The target was a LytR/AlgR family response regulator transcription factor from Gemmiger.

Target sequence: MLQIAIVEDEADLAQQTKDNVVRYLNEHGLKGNIAVFNDGMDIAENYKPIWDILLLDIEMPLLDGMSAAQKIREQDATVVMIFITRMAKYAIKGYEVDALDFILKPITYAQLSMKLPRAIERASQRQKNHLFVTVNGEKQRIESSAIYYIEVRGHWLYLHLHNQTLEVSGSLQEIEDRLKDQQFSRCSNSYLVNLRHVDAVKKDSIVVGANTLPLSRGRRNTFLSGLANSVTGGNMK

Starting binder sequence: SRRESKRRAREILEQMIAEKNPEERDRLFDELEALFKPGDLQEQVLRAMREDFEEGELTAEELEEIFRGLLEQ

The predicted pose of the binder on its target:
Amino acid sequence: MLQIAIVEDEADLAQQTKDNVVRYLNEHGLKGNIAVFNDGMDIAENYKPIWDILLLDIEMPLLDGMSAAQKIREQDATVVMIFITRMAKYAIKGYEVDALDFILKPITYAQLSMKLPRAIERASQRQKNHLFVTVNGEKQRIESSAIYYIEVRGHWLYLHLHNQTLEVSGSLQEIEDRLKDQQFSRCSNSYLVNLRHVDAVKKDSIVVGANTLPLSRGRRNTFLSGLANSVTGGNMK
Amino acid sequence: SRRESKRRAREILEQMIAEKNPEERDRLFDELEALFKPGDLQEQVLRAMREDFEEGELTAEELEEIFRGLLEQ
Repeated sequence: MLQIAIVEDEADLAQQTKDNVVRYLNEHGLKGNIAVFNDGMDIAENYKPIWDILLLDIEMPLLDGMSAAQKIREQDATVVMIFITRMAKYAIKGYEVDALDFILKPITYAQLSMKLPRAIERASQRQKNHLFVTVNGEKQRIESSAIYYIEVRGHWLYLHLHNQTLEVSGSLQEIEDRLKDQQFSRCSNSYLVNLRHVDAVKKDSIVVGANTLPLSRGRRNTFLSGLANSVTGGNMK
Repeated sequence: SRRESKRRAREILEQMIAEKNPEERDRLFDELEALFKPGDLQEQVLRAMREDFEEGELTAEELEEIFRGLLEQ
């Protein structure tokens, strides 16, 4: 289910854009939640990284769309942005925030239909690399590449990132299934490891970042096979 | 070049799978390990597999599967 935000200060235009997005999703058998923000401050200052696609009007009066996009990009490096503008000269500024594309006003269904497929494809690729978890009763989106390893302790999961550890509720099996094909492997009953962050392999342990984790004998062959597939383009002489 | 080293590594793997003489197999492992930088993770995986194979904890089929992953074949 796609999470789409429309940022447009003119309510009639925002509704027209929403109607066109809904039409596109329905005609292509896609499901999405669409929210409208009439003030860039409402989304930029209280931004949470829950969106897949942002349709941003960059000519808003209170906080212009470029300032909003910059603030959002500080908190969400990978959300798909499409700019909406009356003037093509502002489209070049989208490069500064890694915007995917732009749409010239007035927005037509034809223009939207030309731009949405690429945005949806990129959002779909991002979803394969993200995990939704519940931390203190609130959903958060975590990039799977940022996870070093996941530890099971009692009824809790601990996501070990570079500089923090998140205590999350949920099933290890569900998270393992979601991370299937993303280069994660069990090294023991208690640890699921991102193979991209393995620094060393020893007889009965592995090193992940600054941590040494046990490697059980029953999992060793499967783990080494996964690790071999993960270490691409080796450092041969 | 790296392409030449990858080709040589694949040739060595094919020879090792067919080789029944333990002394010649050890020589092939030594040659294969020499294609990687000492201490790199790929060389560590190779050494771990060699030890497991020598201890009887890894079959030839399992060895081949891990090698294919390591060489991206």

Every structure and outcome described here came from computational prediction, and none has been checked by experiment.

## Round 1: position 52

We began with D to T at position 52, in the binder's third helix, a substitution predicted to improve binding greatly. The aspartate had formed salt bridges with the target's K203 and R220. Threonine gave those up but still rested against R220. Nearby, the binder's E55 and E57, already paired with the target's K203 and R217, now lay more closely along those side chains, and the binder's D40 gained contact with the target's N235.

Why would losing salt bridges help? Perhaps the neighboring glutamates already satisfied this basic patch, and a neutral residue cost less to pull out of water than another carboxylate. The T52 design became the running best.

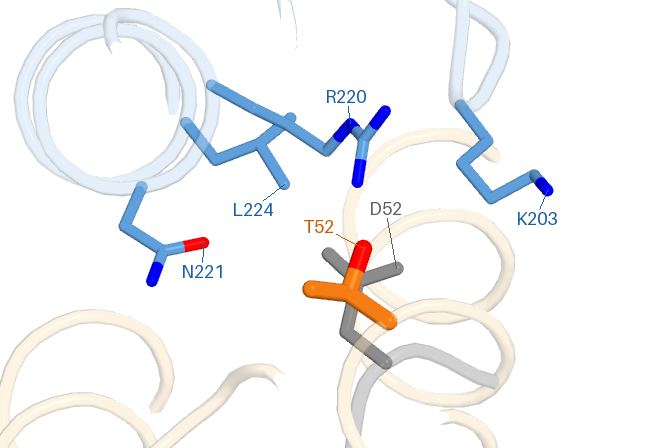
D to T at binder position 52 near the target's K203 and R220, with the old side chain in gray, the new one in orange and target residues in blue. Here and below, any dashes link polar atoms that lie close in one sampled model; the description keeps to bonds found in a majority of the models.

## Round 2: positions 40, 45 and 55

Next came D to E at position 40, V to A at position 45 and E to W at position 55. This variant ranked far worse than the running best and could not be placed reliably on the target.

Consider what the original residues had been doing. D40, in a loop, hydrogen-bonded to the target's N235. In the third helix, V45 covered the target's L227, and E55 paired with its K203. Alanine offers less nonpolar surface than valine, and tryptophan cannot form a salt bridge, so either could have contributed. The substitutions were dropped together.

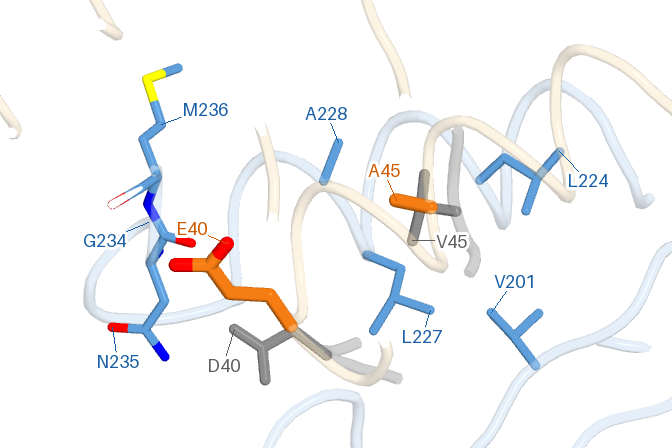
V to A at position 45 and D to E at position 40, overlaid on the earlier pose, with the target's L227 and N235.

## Round 3: positions 48, 70 and 71

The combination of A to L at position 48, L to E at position 70 and L to F at position 71 was predicted to destabilize the complex severely. No trustworthy binding arrangement emerged.

In the running best, A48 sat against the target's K202 and L224, while L70 and L71, in the fourth helix, touched the target's A228 and M236. Leucine at 48 might have reached too far, and glutamate at 70 would have put a charge beside a methyl group. Neither idea was isolated, and nothing was carried forward.

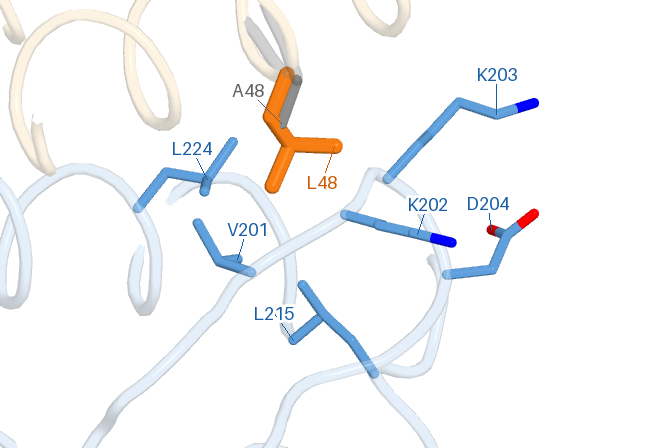
A to L at position 48, superimposed on the earlier pose, near the target's K202 and L224.

## Round 4: position 69

On its own, G to I at position 69 was predicted to impair binding. The glycine, in the fourth helix, had only grazed the target's A228 and N229, whereas isoleucine made real contact with both. But earlier in that helix, E65 lost its hydrogen bond to the target's S225, and E62 stopped leaning on the target's N221. The binder's D40 also loosened against the target's N235.

The added bulk may have acted as a wedge, gaining local contact at the expense of the helix's overall fit. Glycine stayed.

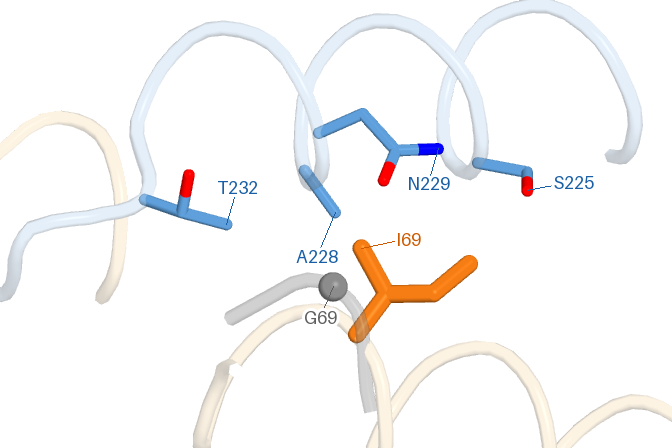
G to I at position 69, beside the target's A228 and N229.

## Round 5: position 70

With L to Q at position 70, predicted binding was essentially unchanged. Glutamine kept leucine's contact with the target's A228, reached and hydrogen-bonded to T232, and made a backbone hydrogen bond to N229.

The whole binder shifted, too. Its V45, M49 and Q73 picked up contacts with the target's A228, L224 and N229, respectively, while its L35 and K37 lost backbone hydrogen bonds to the target's tail. Gains and losses apparently canceled, and the running best kept its leucine.

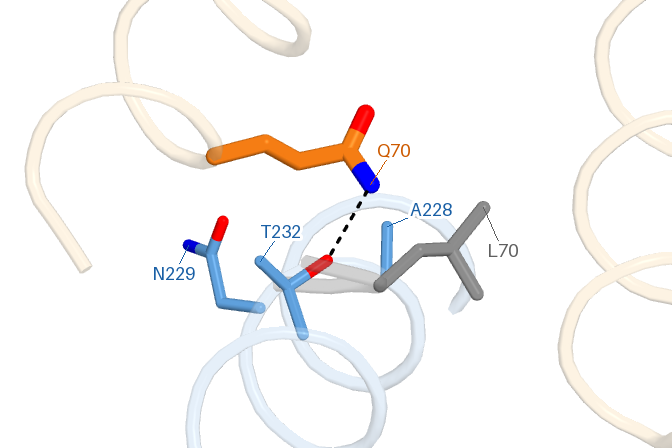
L to Q at position 70, with the old binder laid onto the new pose, near the target's A228, N229 and T232.

## Round 6: positions 41, 44 and 55

This round brought L to M at position 41, Q to V at position 44 and E to A at position 55, all in the third helix. Predicted binding diminished sharply, leaving no dependable pose.

L41 had nestled among the target's V198, A200, L227 and V231, a nonpolar patch well suited to leucine. Q44 had hydrogen-bonded to the backbone of the target's V201, which a valine side chain cannot do. And as in round 2, the acid that paired with the target's K203 was gone. Any of these changes might have been responsible, and none was kept.

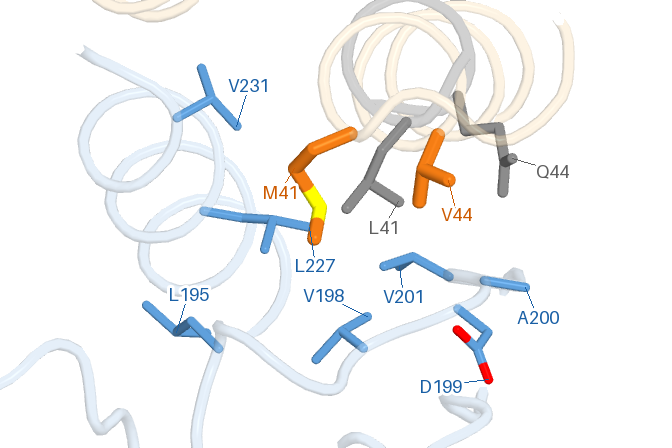
L to M at position 41 and Q to V at position 44, with the target's V198, A200, V201, L227 and V231.

## Round 7: positions 36, 51 and 57

A variant with F to D at position 36, E to D at position 51 and E to W at position 57 ranked far below the running best. Its position on the target was too uncertain to interpret.

The loop residue F36 had lain against the target's M236, and E51 against its K203. E57, in the loop after the third helix, had formed salt bridges with the target's R217 and R220. Swapping an aromatic ring for a charge beside methionine, and a charge for a ring beside arginines, plausibly spoiled both matches. The running best stood.

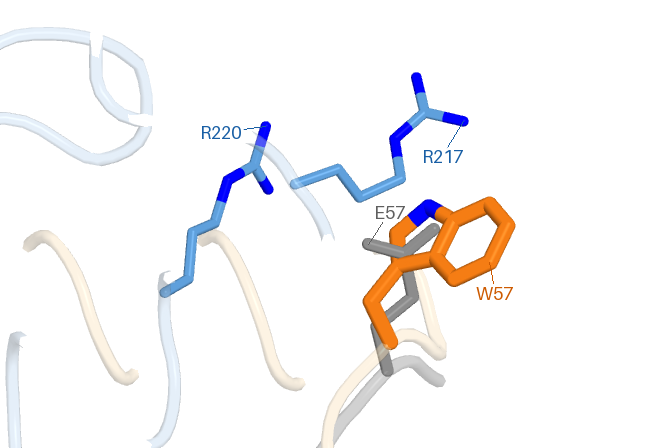
E to W at position 57, shown with the target's R217 and R220.

## Round 8: positions 5, 42 and 65

Together, S to M at position 5, Q to H at position 42 and E to S at position 65 were predicted to destabilize the complex.

Methionine, in the first helix, kept serine's contact with the target's M236 and added K237. Histidine touched the target's V231 and G234, as glutamine had. The short serine at 65 scarcely reached the target's S225, so glutamate's hydrogen bond disappeared, and the binder's E62 eased away from the target's N221. A looser fourth helix was one possible cause, although this round could not separate the substitutions. All were discarded.

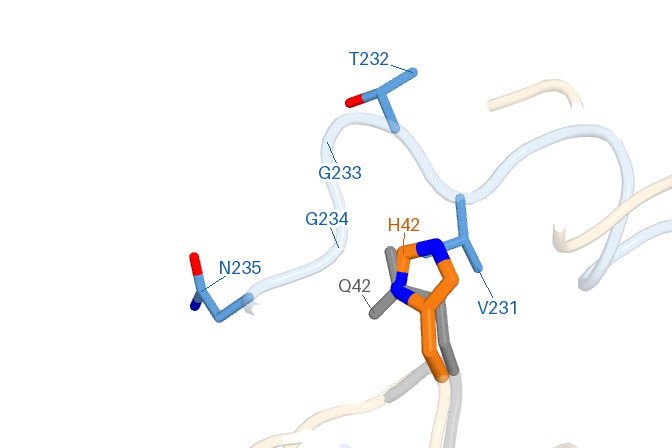
Q to H at position 42, near the target's V231 and G234.

## Round 9: positions 5, 65 and 70

Then came S to A at position 5, E to R at position 65 and L to E at position 70, with a large predicted impairment of binding.

Alanine still met the target's M236. Arginine, however, found no lasting partner to replace the target's S225. Glutamate at 70 made a backbone hydrogen bond to the target's N229 but no longer covered A228. The binder's E62 and I66 also lost their hold on the target's N221 and L224. Despite a few new contacts elsewhere, the fourth helix seemed to have lost much of its grip. Since neutral glutamine had been tolerated at 70, charge there was a suspect, but an unproven one. This set was dropped too.

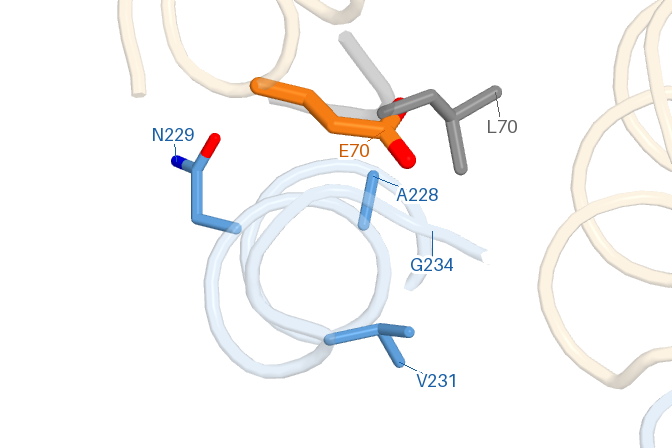
L to E at position 70, next to the target's A228 and N229.

## Round 10: position 37

The substitution K to E at position 37, in the loop after the second helix, ranked about level with the running best. Lysine had touched the target's N235 and shared a backbone hydrogen bond with it. Glutamate lost that bond but kept the contact and extended to the target's K237, while the binder's R2 gained a hydrogen bond to the backbone of the target's G234.

An acid near lysine sounds attractive, yet no salt bridge appeared. The substitution was not adopted here.

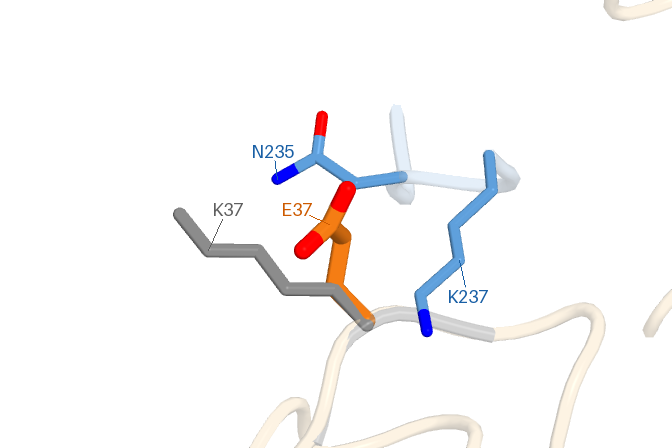
K to E at position 37, with the target's N235 and K237.

## Round 11: position 2

Changing R to L at position 2, at the start of the first helix, neither boosted nor diminished predicted binding appreciably. Arginine had only brushed the target's G234. Leucine settled against the target's M236, and the binder's Q73 gained contact with the target's T232.

Leucine and methionine are compatible, but a contact with a probably flexible tail may be worth little. Arginine remained.

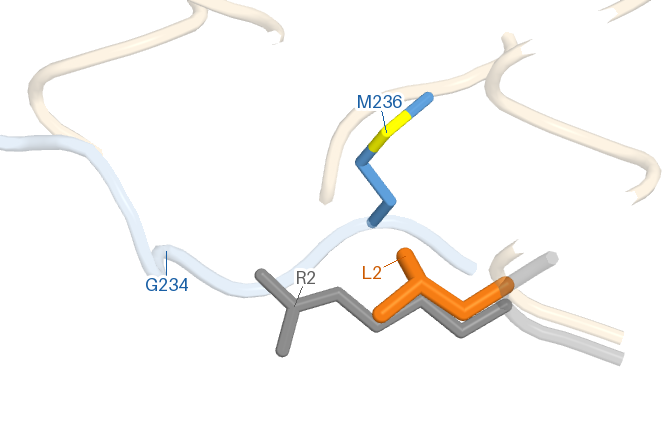
R to L at position 2, near the target's G234 and M236.

## Round 12: position 42

Here Q to H at position 42, in the third helix, was tried alone, and it was predicted to diminish binding. Histidine touched the same target residues as glutamine, V231 and G234, and the binder's D40 even gained a hydrogen bond to the backbone of the target's N235.

The contacts did not explain the decline. Still, this substitution could have accounted for at least part of the loss in round 8. Glutamine was retained.

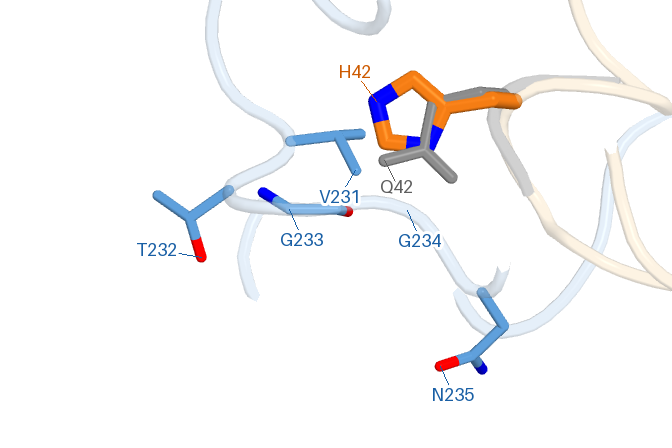
Q to H at position 42, alongside the target's V231, G234 and N235.

## Round 13: positions 42, 51 and 62

A design carrying Q to T at position 42, E to D at position 51 and E to A at position 62 ranked worse than the running best.

Threonine left the target's G234 and only skimmed V231 and N235. Aspartate still touched the target's K203. Alanine stayed against the target's N221 but could not supply glutamate's hydrogen bond. That lost bond may have mattered, or position 42 may have needed glutamine's combination of reach and flexibility, which both threonine and histidine lack. The running best was unchanged.

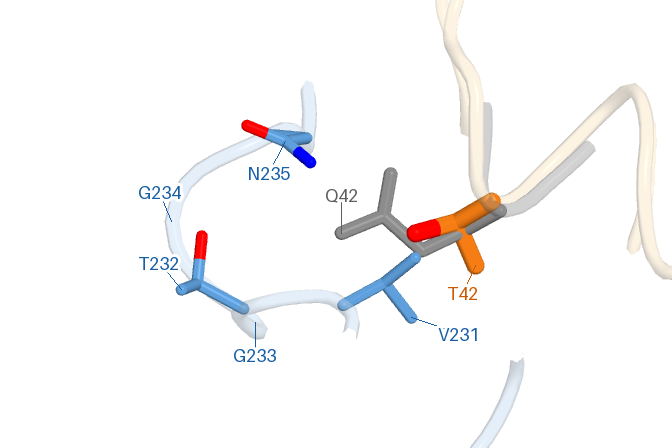
Q to T at position 42, with the target's V231, G234 and N235.

## Round 14: positions 37, 48 and 64

The substitutions K to E at position 37, A to V at position 48 and E to R at position 64 were together predicted to stabilize the complex.

Valine kept alanine's contacts with the target's K202 and L224 and also reached V201, K203 and R220. Long lysine and arginine side chains have nonpolar stems, so they can help enclose a small hydrophobic group. E37 lost the backbone hydrogen bond to the target's N235 and hardly touched the tail, and position 64 had no consistent target contact before or after. The binder's S5, D40 and T52 each lost some contact.

Compact valine may have filled a space that the longer leucine of round 3 overran. It was the likeliest contributor, though it was never tried alone. All three substitutions entered the new running best.

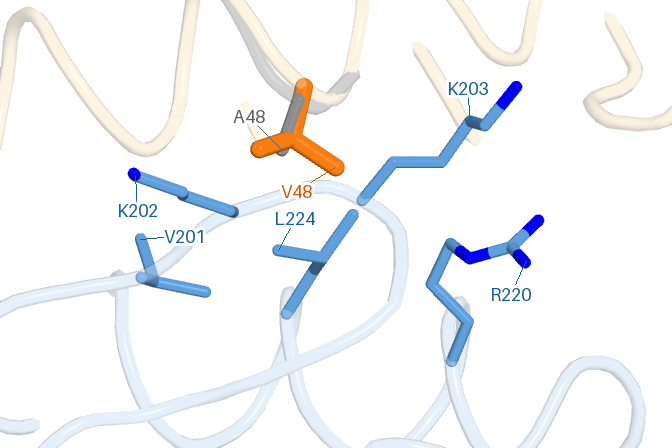
A to V at position 48, among the target's V201, K202, K203, R220 and L224.

## Round 15: positions 36, 45 and 58

On that background, F to Y at position 36, V to I at position 45 and L to M at position 58 were predicted to boost binding further.

Tyrosine preserved the ring against the target's M236 and added contact with N235. Isoleucine stayed on the target's L227, and methionine, in the loop after the third helix, stayed on N221. The binder's E37 gained contact with the target's K237, while its L41 lost touch with the target's V198. These conservative changes may have refined the fit, but the contacts did not single one out. All were kept.

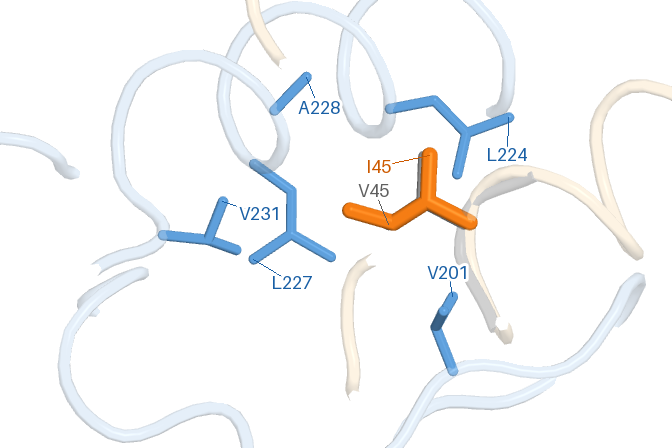
V to I at position 45, near the target's L224, L227 and A228.

## What the predictions favored

The design from round 15 was the overall best, ranking far better than the start, with a confidently predicted interface. It carried Y36, E37, I45, V48, T52, M58 and R64.

Final binder sequence: SRRESKRRAREILEQMIAEKNPEERDRLFDELEALYEPGDLQEQILRVMRETFEEGEMTAEELREIFRGLLEQ

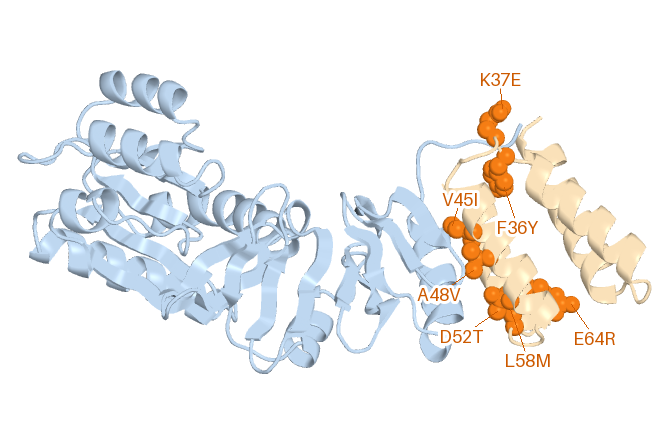
The whole final complex, with the target in pale blue, the binder in pale orange and the side chains that differ from the start as orange spheres.

So what did this target want? At the center, the predictions favored aliphatic side chains over the target's A200, L224, L227, A228 and V231, supplied by the binder's L41, I45, V48, I66 and L70. Glutamine was also tolerated at 70. Beside the target's basic K203, R217 and R220, they favored neutral threonine over aspartate at binder position 52, the largest single gain, flanked by glutamates at 55 and 57.

Around the edge, the best design kept polar binder side chains long enough to reach their partners: Q42 and Q44 to the target's backbone, E62 to its N221 and E65 to its S225. An aromatic ring at binder position 36 lay against the target's M236.

The clearest things to avoid were isoleucine at binder position 69 and histidine at 42, each predicted to impair binding alone. Removing the acids at 55 or 57, introducing one at 36 or 70, shrinking 45 and placing leucine at 48 all appeared in much poorer designs, but only alongside other substitutions, so those warnings remained tentative.